The binder covered a mostly β-strand surface of elongation factor P from an unclassified Spiroplasma, where tyrosine, leucine and methionine side chains lie among glutamines and acidic residues. All structures and binding effects here were predictions from evaluating modelled interfaces, not measurements.

Target sequence: MINVNDLRNGMTFRHSGNLFLVLDTGRAQAGRGQANVKAKVKNLRSNAIINLTFTSGDKVERAHLDKRVMQYLYSDGNNLIFMDNESYEQVEINKTKMAWELKFLTSNLPVQVLQYDNEILTISLPDKVTLKIIEAEQAVKGDSSSSPSKRAVAETGLALQVPLFINTDDYIVVSTVDGKYQHRA

Starting design, a 69-residue helical minibinder: MSEEKRKEYEKIMRNLKEQLIEMWKKKPGASEKLKEKFFKSLREFREKHGGLSEETVEELMKEFEEALQ

This is the structural model for those sequences.
């Protein structure tokens, strides 16, 4: 338990069944009434940013988060299976929570995981990943209407625009932030 | 069950085997725990999907143990 007066930016705590990250704190006192602690916080499950007001001296449970590198192993139909590189403990994450990440996940891909107890709060892909192209439009050389790019599909199902010189079976580097082609691998 | 699905399931588990062997090569001090986790994954996958033969499971387990020696 921690006194709310000791909350600082970057701390995490549990309150009312939620997990909050402190973004900012302040104090307020109205007249001769009891002083209050105001905290701007982010709910780590919903991503909502809200303001909480506590009475000075109130206590909350401090949460200690784990930040771990995990490795993608495989899919079992409905779930993605990851393993901690240190402890070898496995976690399952439902595919519906991972719709964006699915476009980049290949075997052995390291991901960074922020976890509380056994709950995954956030997953970060590497900024760039290497993917094999499994389908690419055939470039028509000399087409005067030509775009400098063409459609391709990577091994993960990611559809993207690539330079005309990229072909099926090539390896490319893509950004996981926006899904765009960066360069050849 | 279709032959395509059976081959797909086997490929997934063979890829898992190779992935875990590569992890062990980088950090060899935890072979017993890694073996336990791989064998658990094989058993659970077989129970959930039904696509791996007992022979394939035993082959993969043997290959994994040999690779970790």
């Amino acid at each position: 338990m921690i006194n709310v007066n000791d909350l600082r930016n970057g701390m995490t705590f549990r309150h009312s069944g939620n997990l909050f990250l402190v973004l900012d704190t302040g104090r307020a006192q109205a007249g001769r009434g009891q002083a209050n602690v105001k905290a701007k916080v982010k709910n780590l499950r919903s991503n909502a940013i809200i303001n909480l007001t506590f009475t000075s001296g109130d206590k909350v449970e401090r949460a200690h988060l784990d930040k771990r590198v995990m490795q993608y192993l495989y899919s079992d139909g409905n779930n993605l299976i990851f393993m901690d590189n240190e402890s070898y403990e496995q976690v399952e994450i439902n595919k519906t929570k991972m719709a964006w990440e699915l476009k980049f996940l290949t075997s052995n891909l390291p991901v960074q995981v922020l976890q509380y107890d056994n709950e995954i709060l956030t997953i970060s892909l590497p900024d760039k990943v290497t993917l094999k192209i499994i389908e690419a439009e055939q470039a028509v050389k000399g087409d005067s209407s030509s775009s400098p790019s063409k459609r391709a599909v990577a091994e993960t199902g990611l559809a993207l625009q690539v330079p005309l010189f990229i072909n099926t079976d090539d390896y490319i580097v893509v950004s996981t932030v926006d899904g765009k082609y960066q360069h050849r691998a | 069950m279709s032959e395509e699905k059976r081959k797909e399931y086997e490929k997934i588990m063979r890829n898992l085997k190779e992935q875990l062997i590569e992890m062990w090569k980088k950090k060899p001090g935890a072979s017993e725990k890694l073996k336990e986790k791989f064998f658990k994954s094989l058993r659970e996958f077989r129970e959930k999907h039904g696509g791996l033969s007992e022979e394939t499971v035993e082959e993969l387990m043997k290959e994994f143990e040999e690779a970790l020696q």

Every edit was made in the binder; residues numbered above 69 belong to the target.

## Step 1: positions 23 and 45

The edit p.Met23His replaced a helix 1 methionine lying against target Gln71, Met83 and Tyr88, while p.Phe45Asn removed a helix 2 ring from Tyr74 and Asp76. The pair likely made the binder looser than the start, which remained the working design. No reliable pose emerged, but lost hydrophobic coverage may have been responsible.

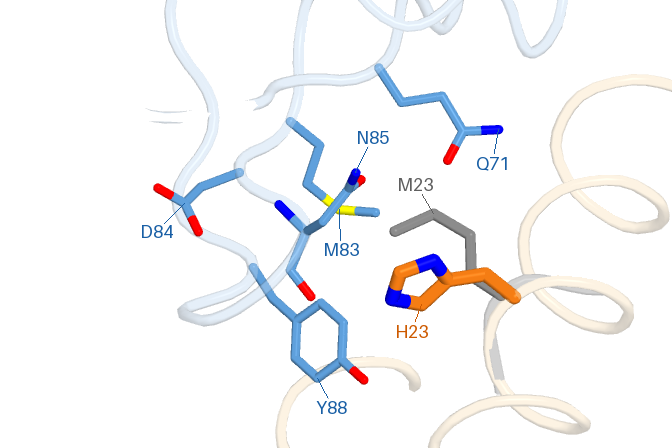
The p.Met23His variant laid onto the earlier pose near target Gln71, Met83 and Tyr88, with the old side chain gray, the new orange and target residues blue. Throughout, dashed lines are the polar contacts of just the one model drawn; only those that persist from model to model count as bonds in the text.

## Step 2: positions 12 and 13

Next, p.Ile12Phe and p.Met13Thr changed helix 1 neighbours that both touched target Tyr74. With these in place, predicted binding was far worse, and neither was kept. The binder could not be placed confidently; perhaps the short, branched threonine lacked methionine's reach.

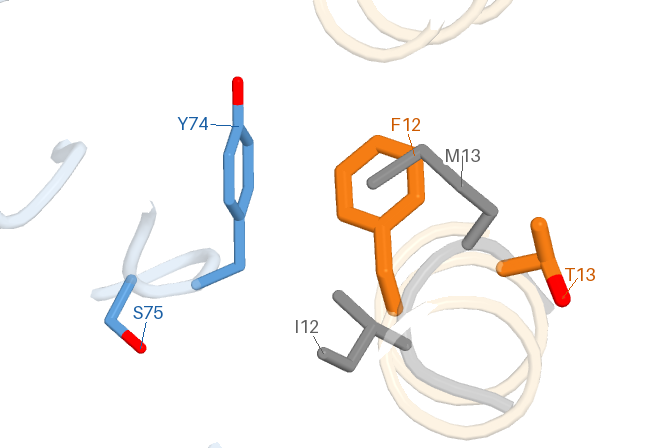
The edits p.Ile12Phe and p.Met13Thr beside target Tyr74 and Ser75.

## Step 3: positions 20, 30 and 34

This step combined p.Leu20Ile, p.Ala30Leu and p.Leu34Asn. Leu20 in helix 1 had touched target Met83, loop residue Ala30 had touched Tyr88, and Leu34 in helix 2 had touched both. In this variant, the modelled interaction was greatly weakened, and the edits were dropped. The pose was uncertain, but a polar amide at 34 probably suited that hydrophobic patch poorly.

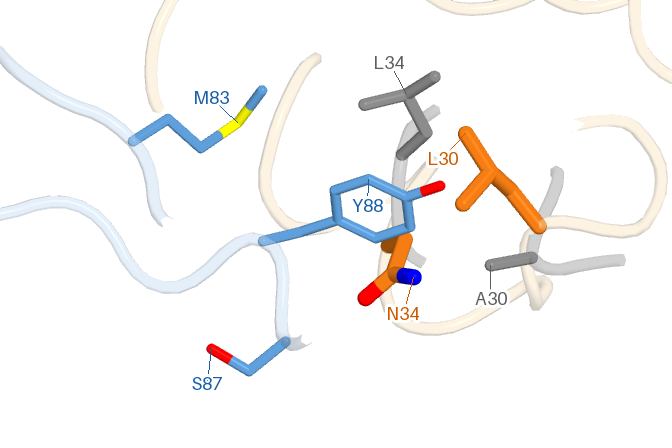
The edits p.Leu34Asn and p.Ala30Leu, laid onto the earlier pose near target Met83, Ser87 and Tyr88.

## Step 4: positions 41, 49 and 68

In helix 2, p.Ser41Phe and p.His49Tyr replaced hydrogen-bond partners of target Gln90 and the Asp76 backbone, respectively; p.Leu68Met changed a helix 3 residue without steady contact. Introducing them was predicted to weaken binding, so the start stood. No dependable pose resulted, though phenylalanine may have crowded the small serine's site.

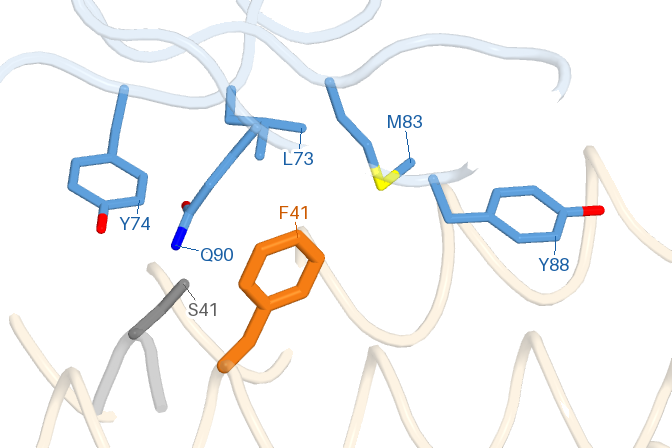
The edit p.Ser41Phe among target Tyr74, Met83 and Gln90.

## Step 5: positions 20 and 27

Here p.Leu20Gly removed a side chain from target Met83, and p.Lys27His changed a loop residue that only grazed Tyr88. The computed verdict was strongly destabilizing for binding, and both were discarded. The bound arrangement was unresolved. Glycine offers little packing surface and favors helices poorly, making it the likelier cause.

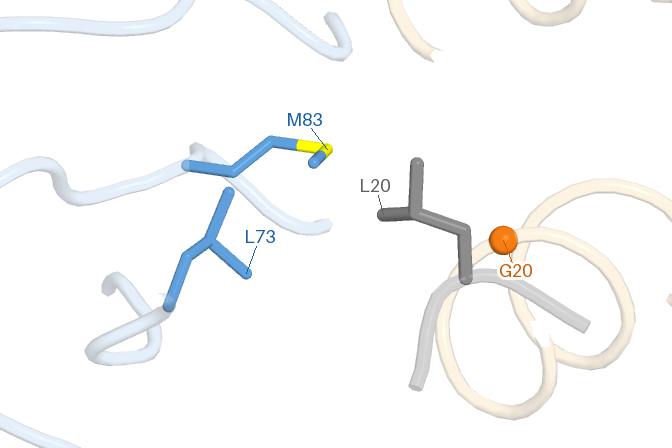
The edit p.Leu20Gly beside target Leu73 and Met83.

## Step 6: positions 16 and 20

In helix 1, p.Leu16Val shortened a residue touching target Leu73 and Tyr74, while p.Leu20Phe enlarged one touching Met83. Predicted affinity went up, and this became the working design.

Val16 retained only Tyr74, and Phe20 stayed against Met83. Binder Gln19 exchanged hydrogen bonds to Asn108 and the Tyr72 backbone for one to Gln71, while Lys37 lost its Glu89 salt bridge. Aromatic rings pair well with methionine, which might explain the gain, although neither edit was tested alone.

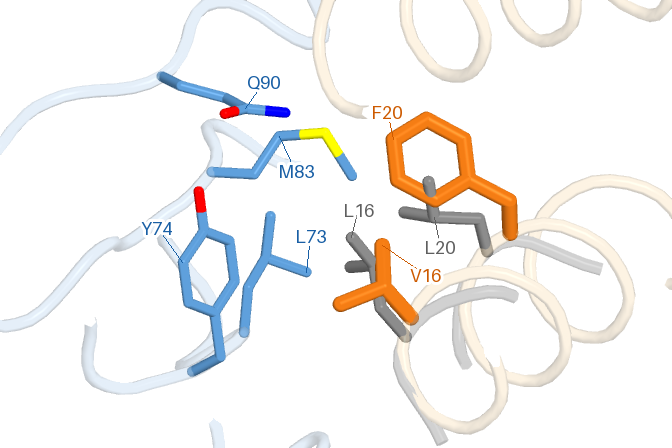
The edits p.Leu16Val and p.Leu20Phe near target Leu73, Tyr74 and Met83.

## Step 7: positions 33, 34 and 45

Helix 2 received p.Lys33His, p.Leu34His and p.Phe45Leu. Lys33 had rested against target Ser87 and Tyr88, Leu34 against Tyr88, and Phe45 against Tyr74. The set likely made a much looser binder than the working design and was rejected. With no trustworthy pose, poorer packing around both tyrosines was only a guess.

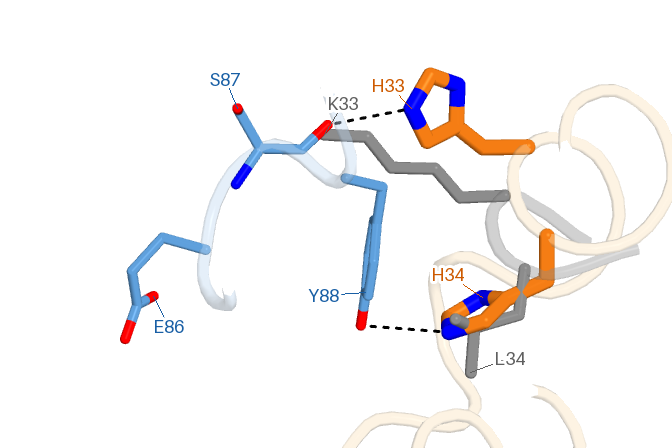
The edits p.Lys33His and p.Leu34His near target Glu86, Ser87 and Tyr88.

## Step 8: positions 12, 13 and 48

The edits p.Ile12Leu and p.Met13Phe changed residues against target Tyr74, while p.Lys48Gln neutralized a helix 2 lysine salt-bridged to Asp76 and Glu92. With these in place, the binder was expected to bind worse, and none was retained. Leu12 and Phe13 still met Tyr74, but Gln48 merely brushed Asp76. Lost charge pairing, with nothing replacing it, may have contributed.

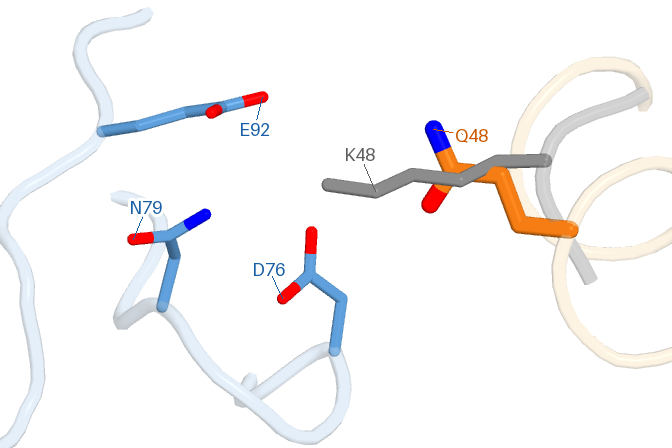
The edit p.Lys48Gln near target Asp76, Asn79 and Glu92.

## Step 9: positions 44 and 49

In helix 2, p.Glu44His changed a residue with no lasting contact, and p.His49Met changed one touching target Asp76. In this variant, the modelled interaction was strengthened, and both edits were carried forward.

His44 lay against Tyr74 and Asp76, hydrogen-bonding to the latter, and Met49 touched Asp76 and Gly77. Binder Phe20 reached Leu73, and Ser41's backbone bonded to Tyr74, although Ile12 lost its packing and Lys48 its salt bridges. Replacing a negative charge near an acidic loop with a hydrogen-bond donor plausibly helped offset those losses.

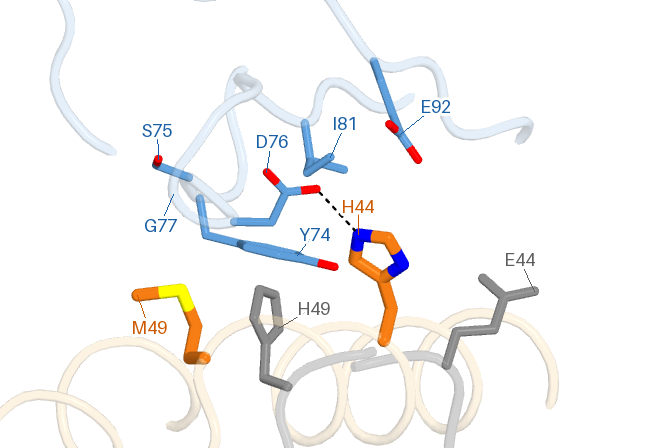
The edits p.Glu44His and p.His49Met near target Tyr74, Asp76 and Gly77.

## Step 10: positions 12, 23 and 37

This step brought p.Ile12Thr, p.Met23Thr and p.Lys37Gln. Ile12 had only skimmed target Tyr74, while Met23 had covered Gln71, Met83, Asn85 and Tyr88. Lys37, in helix 2, had touched Tyr88, paired with Glu89 and bonded through its backbone to Gln90. Introducing the three was predicted to improve binding, and they joined the working design.

Thr12 stayed peripheral. Thr23 hydrogen-bonded to Gln71 and Gln37 added a side-chain bond to Gln90, both still touching Tyr88. Binder Lys33 took over the Glu89 salt bridge, and Leu34 regained Met83. Neutral polar partners probably suited the target's glutamines, whose amides both donate and accept hydrogen bonds.

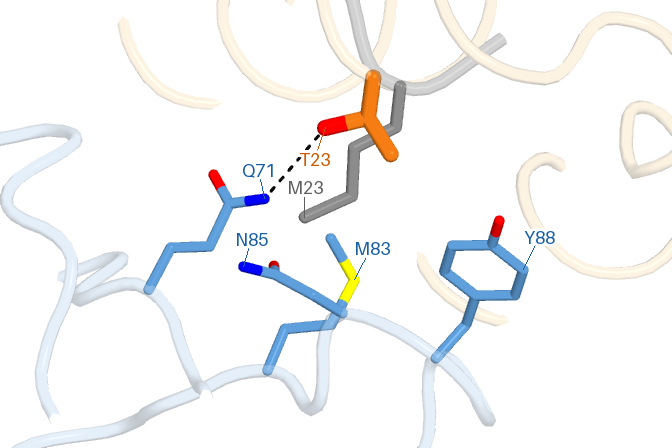
The edit p.Met23Thr near target Gln71, Met83 and Tyr88.

## Step 11: positions 13 and 33

The edit p.Met13Tyr changed a contact with target Tyr74, and p.Lys33Leu replaced the lysine touching Tyr88 and paired with Glu89. The computed verdict was strongly destabilizing for binding, so neither stayed. Tyr13 made no steady contact, Leu33 touched Ser87 and Tyr88 without the salt bridge, and Gln37 lost its side-chain bond to Gln90. Losses on both helices probably added up.

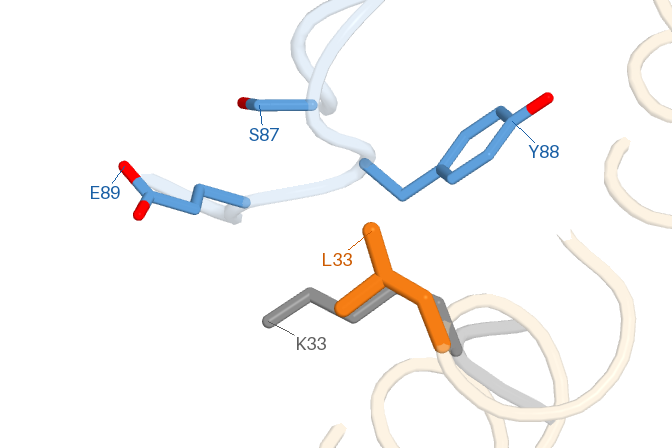
The edit p.Lys33Leu near target Ser87, Tyr88 and Glu89.

## Step 12: positions 34 and 37

Here p.Leu34Phe enlarged a residue against target Met83 and Tyr88, while p.Gln37Lys reverted one touching Tyr88 and bonded to Gln90. Predicted affinity went down, leaving the working design unchanged. Phe34 touched only Tyr88, from which binder Ala30 and Lys33 withdrew, and Lys37 took Glu89 from Lys33. The ring may have crowded its neighbours, while the salt bridge merely changed hands.

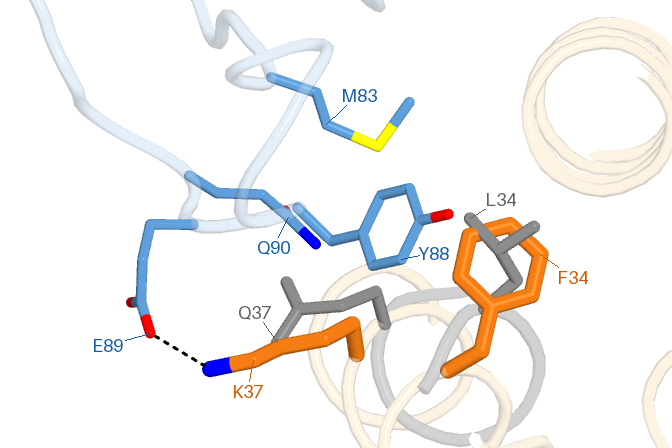
The edits p.Gln37Lys and p.Leu34Phe near target Met83, Tyr88, Glu89 and Gln90.

## Step 13: positions 16, 23 and 49

The edits were p.Val16Ala, p.Thr23Met and p.Met49Asn. Val16 had touched target Tyr74, Thr23 had engaged Gln71 and Tyr88, and Met49 had touched Asp76. Together they likely made a looser binder and were dropped. Ala16 kept Tyr74, but Met13 lost it; Met23 met Gln71 and Met83 without a hydrogen bond; Asn49 had no steady partner. Gln19's bond to Gln71 and Lys33's salt bridge also disappeared, suggesting a cost spread across the interface.

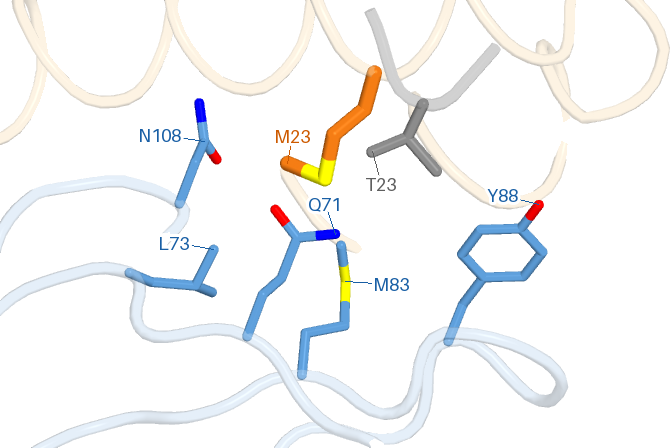
The edit p.Thr23Met near target Gln71, Met83 and Tyr88.

## Step 14: positions 16, 30 and 45

Both p.Val16Lys and p.Phe45Tyr changed residues against target Tyr74, while p.Ala30Val enlarged the loop contact with Tyr88. With these in place, expected binding was far worse, and all were rejected. Those contacts survived, and Lys16 even added hydrogen bonds to Ser107 and the Leu73 backbone, so contacts did not explain the result. Partly burying lysine's charge was one possible cost.

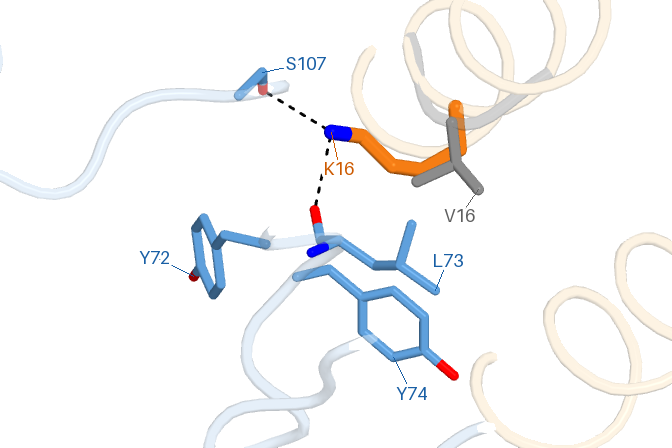
The edit p.Val16Lys near target Leu73, Tyr74 and Ser107.

## Step 15: positions 30, 37 and 45

This step combined p.Ala30Val at target Tyr88, p.Gln37Ile at Tyr88 and Gln90, and p.Phe45Trp at Tyr74. Introducing them was predicted to weaken binding, and none was kept. Val30 and Trp45 held their partners, but Ile37 simply leaned on Gln90. Its missing hydrogen bonds may have mattered, as may the loss of Lys33's salt bridge and Leu34's contact with Met83.

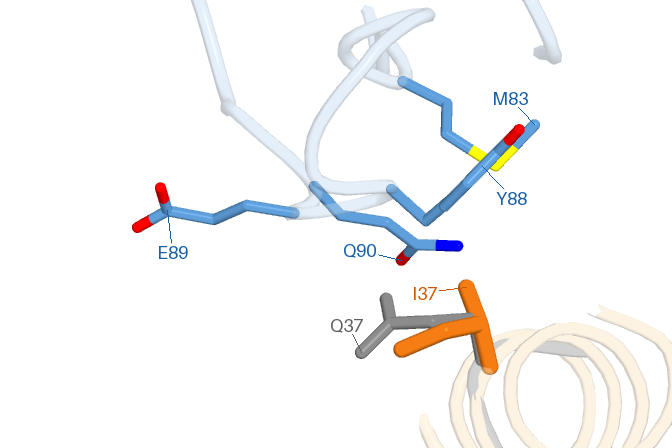
The edit p.Gln37Ile near target Tyr88, Glu89 and Gln90.

## Step 16: positions 33 and 34

The edit p.Lys33Arg changed the partner of target Tyr88 and Glu89, and p.Leu34Asp replaced the leucine against Met83 and Tyr88. The computed verdict was strongly destabilizing for binding, and the working design stood. No convincing pose emerged. Arginine preserved the charge, so aspartate facing a hydrophobic patch seemed the likelier problem.

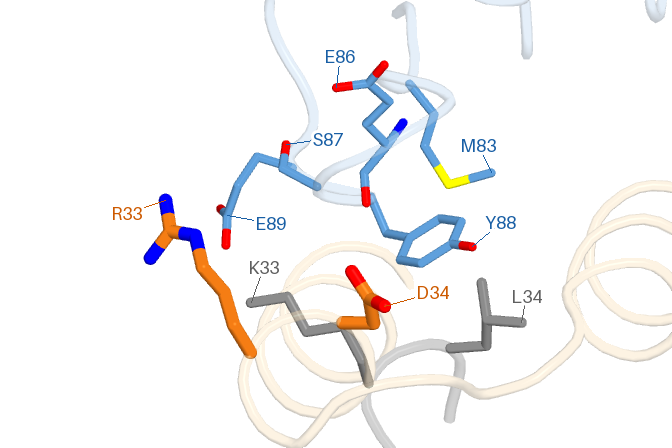
The edits p.Lys33Arg and p.Leu34Asp, laid onto the earlier pose near target Met83, Tyr88 and Glu89.

## What the predictions favored

The best design came from step 10 and was predicted to bind far better than the start. It carried p.Ile12Thr, p.Leu16Val, p.Leu20Phe, p.Met23Thr, p.Lys37Gln, p.Glu44His and p.His49Met.

Final sequence: MSEEKRKEYEKTMRNVKEQFIETWKKKPGASEKLKEQFFKSLRHFREKMGGLSEETVEELMKEFEEALQ

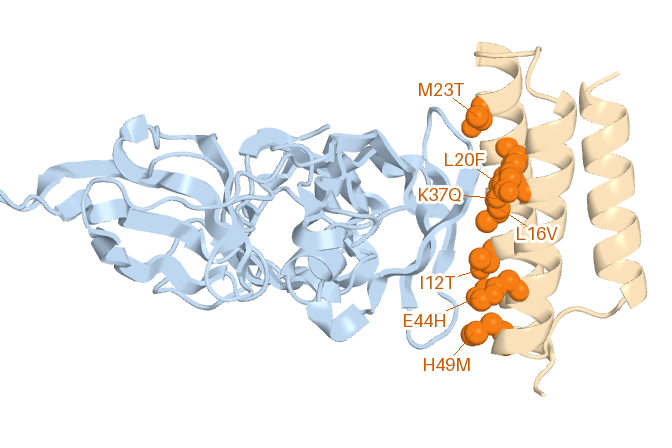
The final complex, with the target pale blue, the binder pale orange and side chains differing from the start as orange spheres.

Because edits always came in groups, preferences at single positions remained inferences. The predictions favored a hydrophobic centre: binder Met13, Val16 and Phe45 around target Tyr74, Phe20 over Leu73 and Met83, little Ala30 against Tyr88, and Leu34 spanning Met83 and Tyr88.

Around it, they favored matched polar partners: binder Gln19 and Thr23 for target Gln71, Gln37 and Ser41 for Gln90, and a positive Lys33 for Glu89. At target Asp76, they preferred a hydrogen-bonding His44, with Lys48 and Met49 packed alongside.

The most consistent warning was against polar or charged residues at binder position 34, since every such variant fared far worse. The predictions also disfavored sets with glycine at 20, lysine at 16, a larger residue at 30, or any tested replacement of Met13 or Phe45.